Engineer: The target is an NTR domain-containing protein: MFPSPVLAGTVITTVTRGGSLHATVSIINIYKEGNLAIQQAGKNMSAKVIVVCKQCPLLRRGLNYIIMGQVGEDGRGKIMPNSFIMMFKTKNQKLLNVLKNKQC

The starting minibinder is: SETLLIVLVKNPYWQGIYQLDAEEKDGKITFEFIGEKIALEELPKYIRKVFKIFKSEIFKNKDGNTVLFLIVKPLPQ

The two are predicted to dock like this:
């Protein structure tokens, strides 16, 4: 059972702002959306994520992550010290399917 | 049947898993998980619910990280 949101994505941009890291994450898969605001441009989906602590897991530009965090009142994903962040690396794009929830 | 993500979080030490490197080789999937030893030792119990495990090995790499190496194939479900 997951709190929310639960997603796999690629970090596209990062910027430090007001002492927090703000990231735009390109969505590979959404396992649980909750109230997460998803931005869609054609086939591309993205979400904004804020990392609220300096000791939180790193989100580096260009890398893939599995993220289980919270959603703030403004619809941004929120990464807390107890959030789950796992880097996912692969040379094979189709292996991203192992991250997907089972459908049909 | 369950996805990899669902079985990862059934591990009571799941927050101690930090990185997954995945590769396809000879029709099988190679996983390298980096994390805390206790989390990695427990992980295969849950992985085998959705994957057949052909090889399982824990070692320390050159950087001193603890690695769980798996060769697997998805179970038909």
């Amino acid at each position: 059972m997951f709190p929310s949101p639960v997603l796999a994505g690629t970090v596209i941009t990062t910027v430090t702002r007001g002492g927090s890291l703000h990231a735009t994450v390109s969505i590979i898969n959404i396992y649980k959306e909750g109230n997460l605001a998803i931005q869609q441009a054609g086939k591309n989906m993205s979400a904004k994520v804020i990392v609220v602590c300096k000791q939180c897991p790193l989100l580096r530009r260009g890398l893939n992550y599995i993220i289980m965090g919270q959603v703030g009142e403004d619809g941004r994903g929120k990464i807390m010290p107890n959030s789950f962040i796992m880097m996912f690396k692969t040379k094979n794009q189709k292996l991203l399917n192992v991250l997907k929830n089972k459908q049909c | 049947s369950e996805t990899l993500l669902i079985v990862l979080v059934k591990n009571p030490y799941w927050q101690g898993i930090y990185q997954l490197d995945a590769e396809e080789k000879d029709g099988k999937i190679t996983f390298e998980f980096i994390g805390e030893k206790i989390a990695l030792e427990e992980l295969p119990k849950y992985i085998r619910k959705v994957f057949k495990i052909f090889k399982s090995e824990i070692f320390k790499n050159k950087d001193g990280n603890t690695v769980l190496f798996l060769i697997v194939k998805p179970l038909p479900q």

Analyst: All structures and binding outcomes here are predictions, with no measured affinities behind them.

Engineer: How does the binder fare with V9K, I17V and A22Y?

Analyst: Binder Val9, Ile17 and Ala22 touch target Met68, Met86 and Phe88, respectively, and Ala22 hydrogen-bonds through its backbone to target Lys89 and Thr90. The design ranks worse, so the start remains the baseline. No reliable pose emerges to explain why.

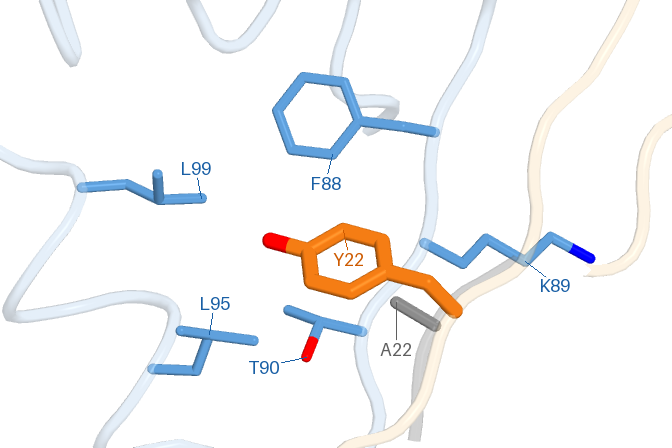
A22Y, with the old side chain gray, the new one orange, and target residues including Phe88, Lys89 and Leu95 blue. Here and below, any dashes link polar atoms that lie close in one sampled model; the discussion ignores those that don't recur across predictions.

Engineer: What about I17L, Y18N and L20V?

Analyst: Binder Ile17 touches target Met86. Tyr18 and Leu20, in the binder's first strand, pair with the target backbone, and Leu20 rests against target Met86 and Phe88. Predicted binding is far weaker. The pose is uncertain, but the strand pairing may suffer.

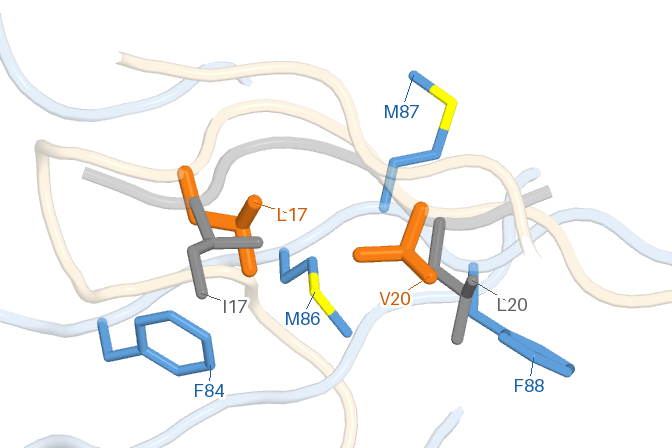
L20V and I17L overlaid on the earlier pose, near target Phe84, Met86 and Phe88.

Engineer: And L4F, W14Y and L20Y?

Analyst: Binder Leu4, in the first helix, has no steady contact, loop residue Trp14 touches target Phe84, and Leu20 sits as before. This ranks far worse, with no dependable pose. Tyrosine may be too bulky at position 20, though its effect isn't isolated.

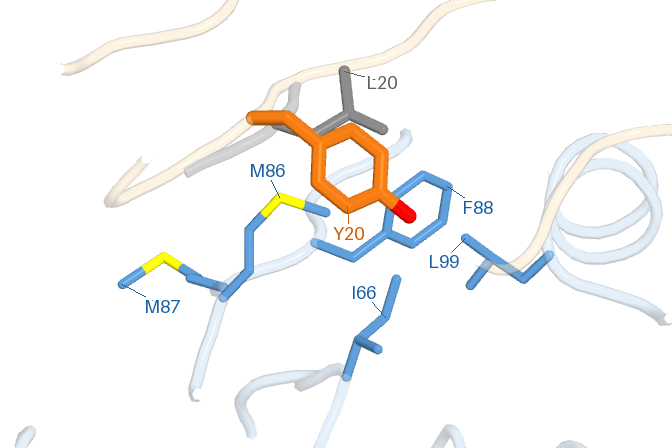
L20Y overlaid on the earlier pose, near target Ile66, Met86 and Phe88.

Engineer: What does Q19E do alone?

Analyst: Gln19, in the binder's first strand, lies against target Met87. Predicted affinity is higher, making this the baseline. Glu19 keeps that contact, and binder Gln15 gains a hydrogen bond to target Pro81, though packing on target Phe88 is lost. The negative charge plausibly suits nearby target Lys89.

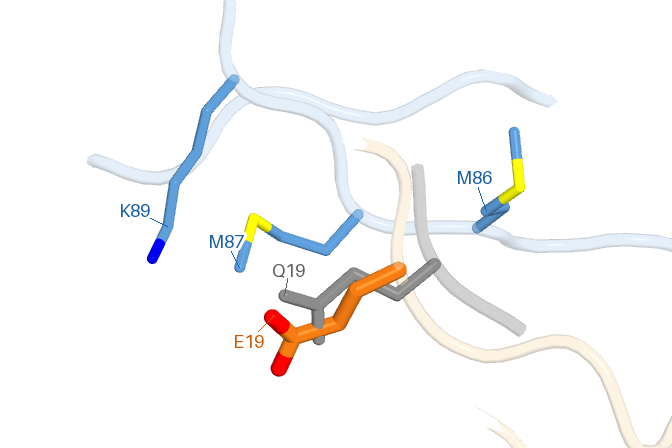
Q19E beside target Met86, Met87 and Lys89.

Engineer: Suppose we add I6E, W14K and D21W?

Analyst: Binder Ile6, in the helix, has no steady partner, Trp14 touches target Asn82, Ser83 and Phe84, and Asp21 touches target Lys89. The design ranks better, and all three carry forward. Lys14 still meets target Phe84 and Trp21 target Lys89, while Glu6 makes no steady contact and binder Leu5 leaves target Met68. These contacts don't explain the gain.

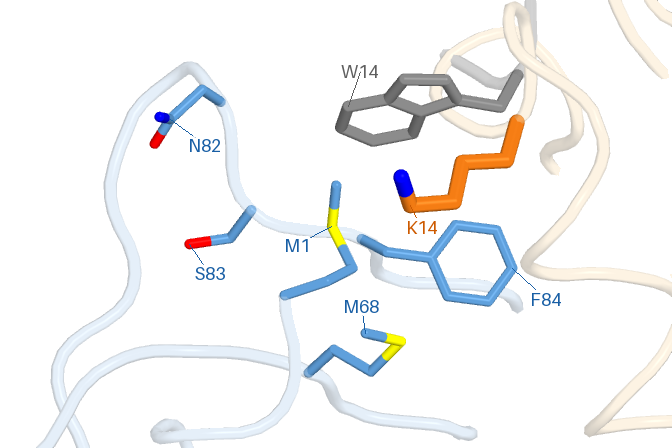
W14K beside target Asn82, Ser83 and Phe84.

Engineer: Next, V9P, Y18Q and W21D?

Analyst: In the binder, helix residue Val9 touches target Phe2 and Met68, Tyr18 pairs with target Met87, and Trp21 meets target Lys89. Predicted binding is stronger, giving a new baseline. The replacements keep those contacts except Phe2. Binder Leu5 gains target Met68 and Leu99, and binder Leu8 gains target Phe84, although Ala22 loses its bonds to target Lys89 and Thr90. Proline may reseat the helix on this hydrophobic surface, but no single mutation can be credited.

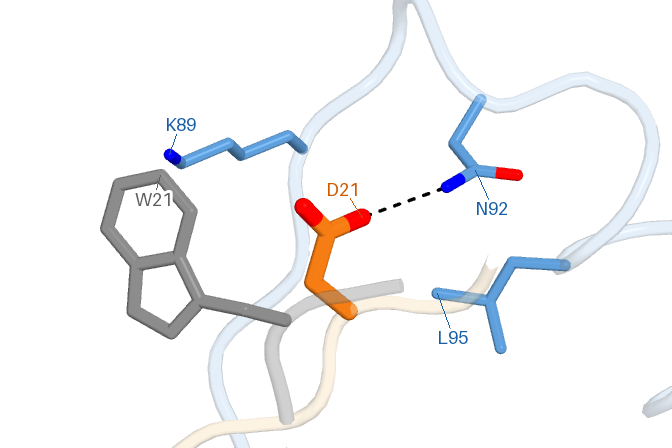
W21D beside target Lys89, Asn92 and Leu95.

Engineer: How about D21Q?

Analyst: Binder Asp21 rests against target Lys89. Predicted affinity is about the same, so the baseline stays. Glutamine keeps the contact, and binder Ala22 regains those backbone bonds but leaves target Leu95. A negative charge seems unnecessary here.

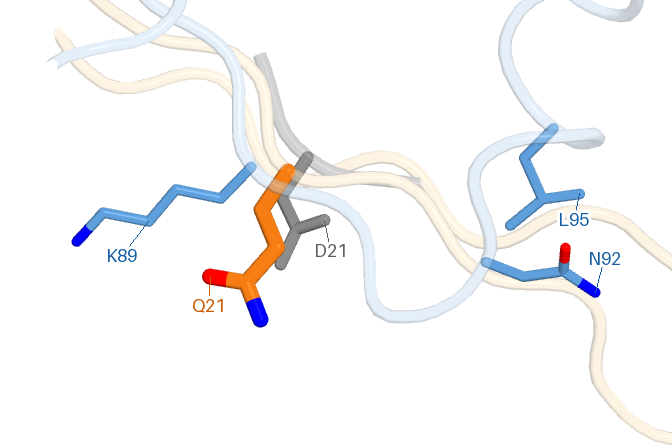
D21Q beside target Lys89, Asn92 and Leu95.

Engineer: What happens with K14Y?

Analyst: Binder Lys14 hydrogen-bonds to the backbone of target Asn82 and lies against target Phe84. The design ranks far worse. The pose shifts, Tyr14 finds no steady partner, and neighboring loop residues lose target Ser83 and Phe84. Since tryptophan made contact here earlier, losing lysine's interactions may matter more than adding a ring.

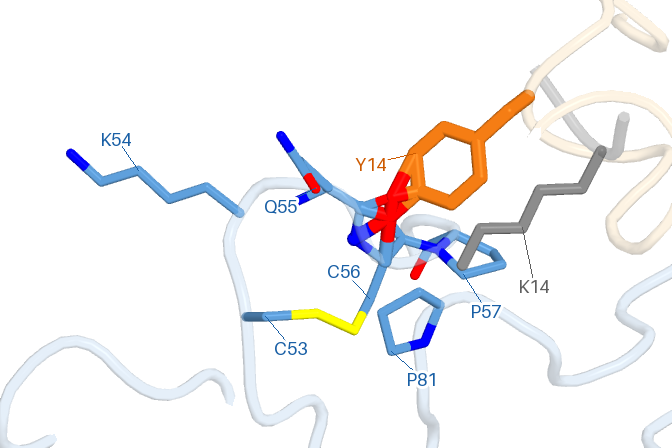
K14Y with the old binder overlaid on the new pose, near target Lys54, Gln55 and Pro81.

Engineer: And K14P?

Analyst: It replaces the same lysine at target Asn82 and Phe84. Predicted affinity is far lower, and the pose is unresolved. Proline cannot donate a hydrogen bond and may distort the loop.

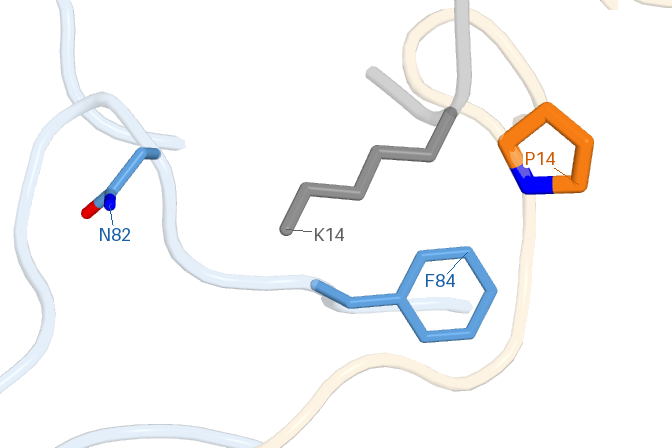
K14P overlaid on the earlier pose, near target Asn82 and Phe84.

Engineer: What of T3I, E24D and F51S?

Analyst: Binder Thr3 touches target Lys102, Glu24 touches target Lys94, and Phe51, in the third strand, grazes target Val98. Predicted binding is much weaker, without a trustworthy pose. Serine might remove support for the binder's fold, or aspartate might lack reach.

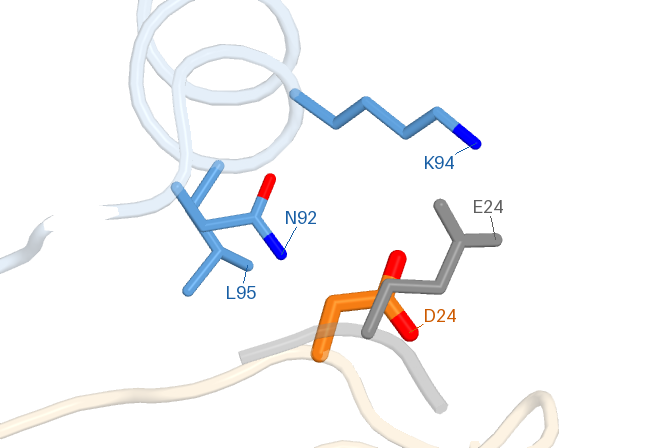
E24D beside target Asn92, Lys94 and Leu95.

Engineer: F31I by itself?

Analyst: Phe31, in the binder's second strand, contacts Val98 on the target's helix. This ranks far worse and cannot be placed reliably. The ring probably fills space, at the interface or within the binder, that isoleucine cannot.

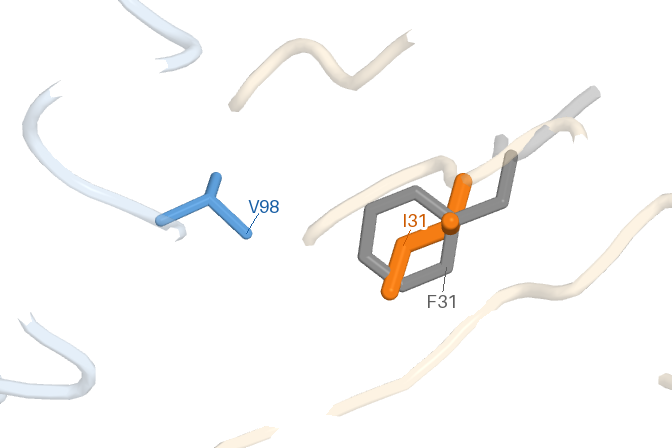
F31I beside target Val98.

Engineer: How do S1N and A22T fare?

Analyst: Binder Ser1 brushes target Lys102, while Ala22 bonds through its backbone to target Asn92 and touches target Leu95. Predicted affinity is far lower. No clear pose results, but threonine's polar, branched side chain may suit that leucine poorly.

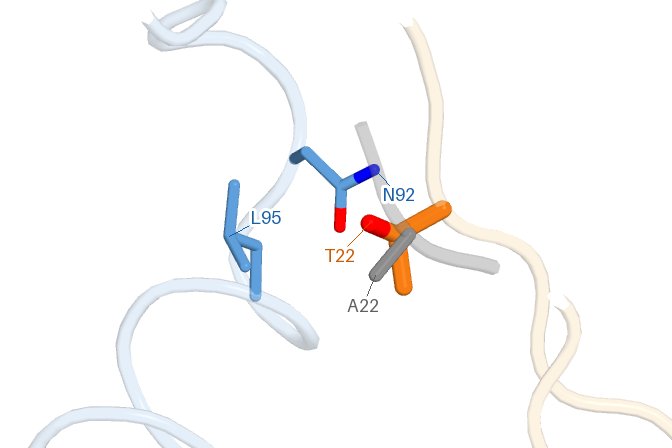
A22T overlaid on the earlier pose, near target Asn92 and Leu95.

Engineer: And L20I, D21A and E24L?

Analyst: Binder Leu20 pairs with target Met87 and touches target Met86 and Leu95. Asp21 and Glu24 meet target Lys89 and Lys94. The combination ranks far worse, its placement uncertain. Removing two acids beside lysines could be costly, as could reshaping position 20.

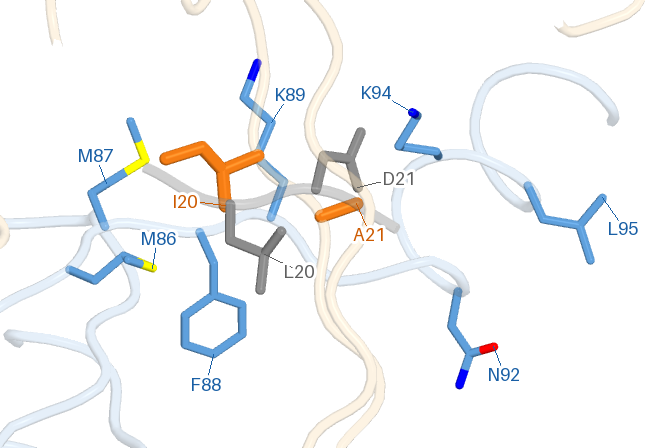
L20I and D21A beside target Met86, Met87, Lys89 and Leu95.

Engineer: What about Q18R with E24H?

Analyst: Binder Gln18 pairs with the backbone of target Met87, and Glu24 lies against target Lys94. Predicted binding is far weaker, with no settled pose. A more positive strand may be unwelcome beside the target's lysines.

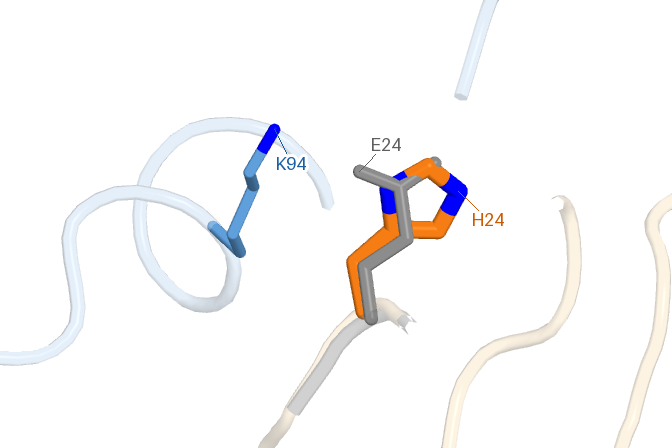
E24H overlaid on the earlier pose, near target Lys94.

Engineer: Then S1E, A22S and E24D?

Analyst: Binder Ser1 grazes target Lys102, Ala22 meets target Asn92 and Leu95, and Glu24 meets target Lys94. The design ranks far worse and lacks a reliable pose. A polar residue at 22 and a shorter acid at 24 are both recurring suspects, but neither is isolated.

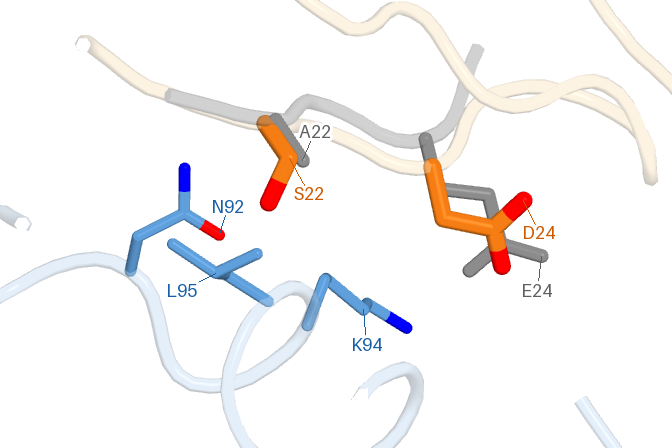
E24D and A22S overlaid on the earlier pose, near target Asn92, Lys94 and Leu95.

Engineer: How about Q15K and A22L?

Analyst: Binder loop residue Gln15 bonds to the backbone of target Ser83, and Ala22 again meets target Asn92 and Leu95. Predicted affinity is higher, and both mutations join the baseline. Lys15 bonds to the backbone of target Pro81. Leu22 nestles against target Leu95 and Leu96 and restores backbone bonds to target Lys89 and Thr90, while binder Glu23 gains target Lys91. The larger hydrophobic side chain may anchor the strand, though Lys15 could contribute.

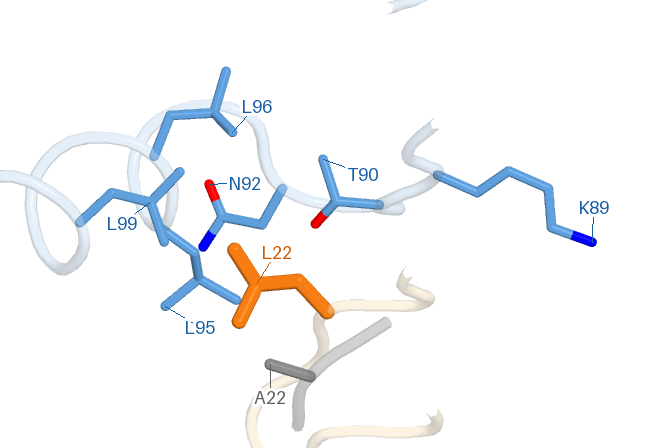
A22L beside target Lys89, Thr90, Leu95 and Leu96.

Engineer: And L20V alone?

Analyst: Binder Leu20 touches target Met86 and pairs with target Met87 and Lys89. Predicted binding is far weaker, leaving the baseline unchanged. There is no dependable pose, but valine is shorter and branches nearer the backbone, so it probably fits poorly against Met86.

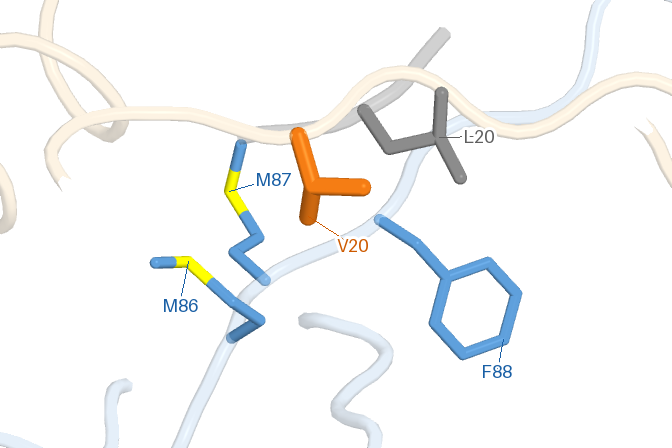
L20V beside target Met86, Met87 and Phe88.

Engineer: Which design is best overall?

Analyst: The one carrying I6E, V9P, W14K, Q15K, Y18Q, Q19E and A22L, which ranks far better than the start: SETLLEVLPKNPYKKGIQELDLEEKDGKITFEFIGEKIALEELPKYIRKVFKIFKSEIFKNKDGNTVLFLIVKPLPQ

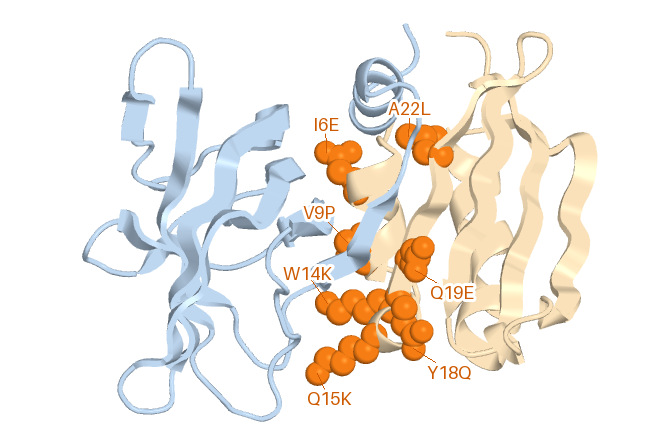
The final complex, with the target pale blue, the binder pale orange and side chains that differ from the start as orange spheres.

Engineer: What does this target want from a binder?

Analyst: The predictions favor a binder strand, positions 18 to 22, paired with the target backbone at Met87 and Lys89. They favor leucine at 20 against target Met86, leucine at 22 against target Leu95 and Leu96, and glutamate at 19, which forms a salt bridge with target Lys89 in the final model. Position 21 is more tolerant.

Around that strand, they favor hydrophobic helix residues at 4, 5, 8 and 9 against target Met68, Phe84 and Leu99, loop lysines at 14 and 15 bonding to the target backbone, and phenylalanine at 31.

Single mutations argue against valine at 20, isoleucine at 31, and tyrosine or proline at 14. Less directly, combined mutations argue against isoleucine or tyrosine at 20, small polar residues or tyrosine at 22, and replacing binder Glu24.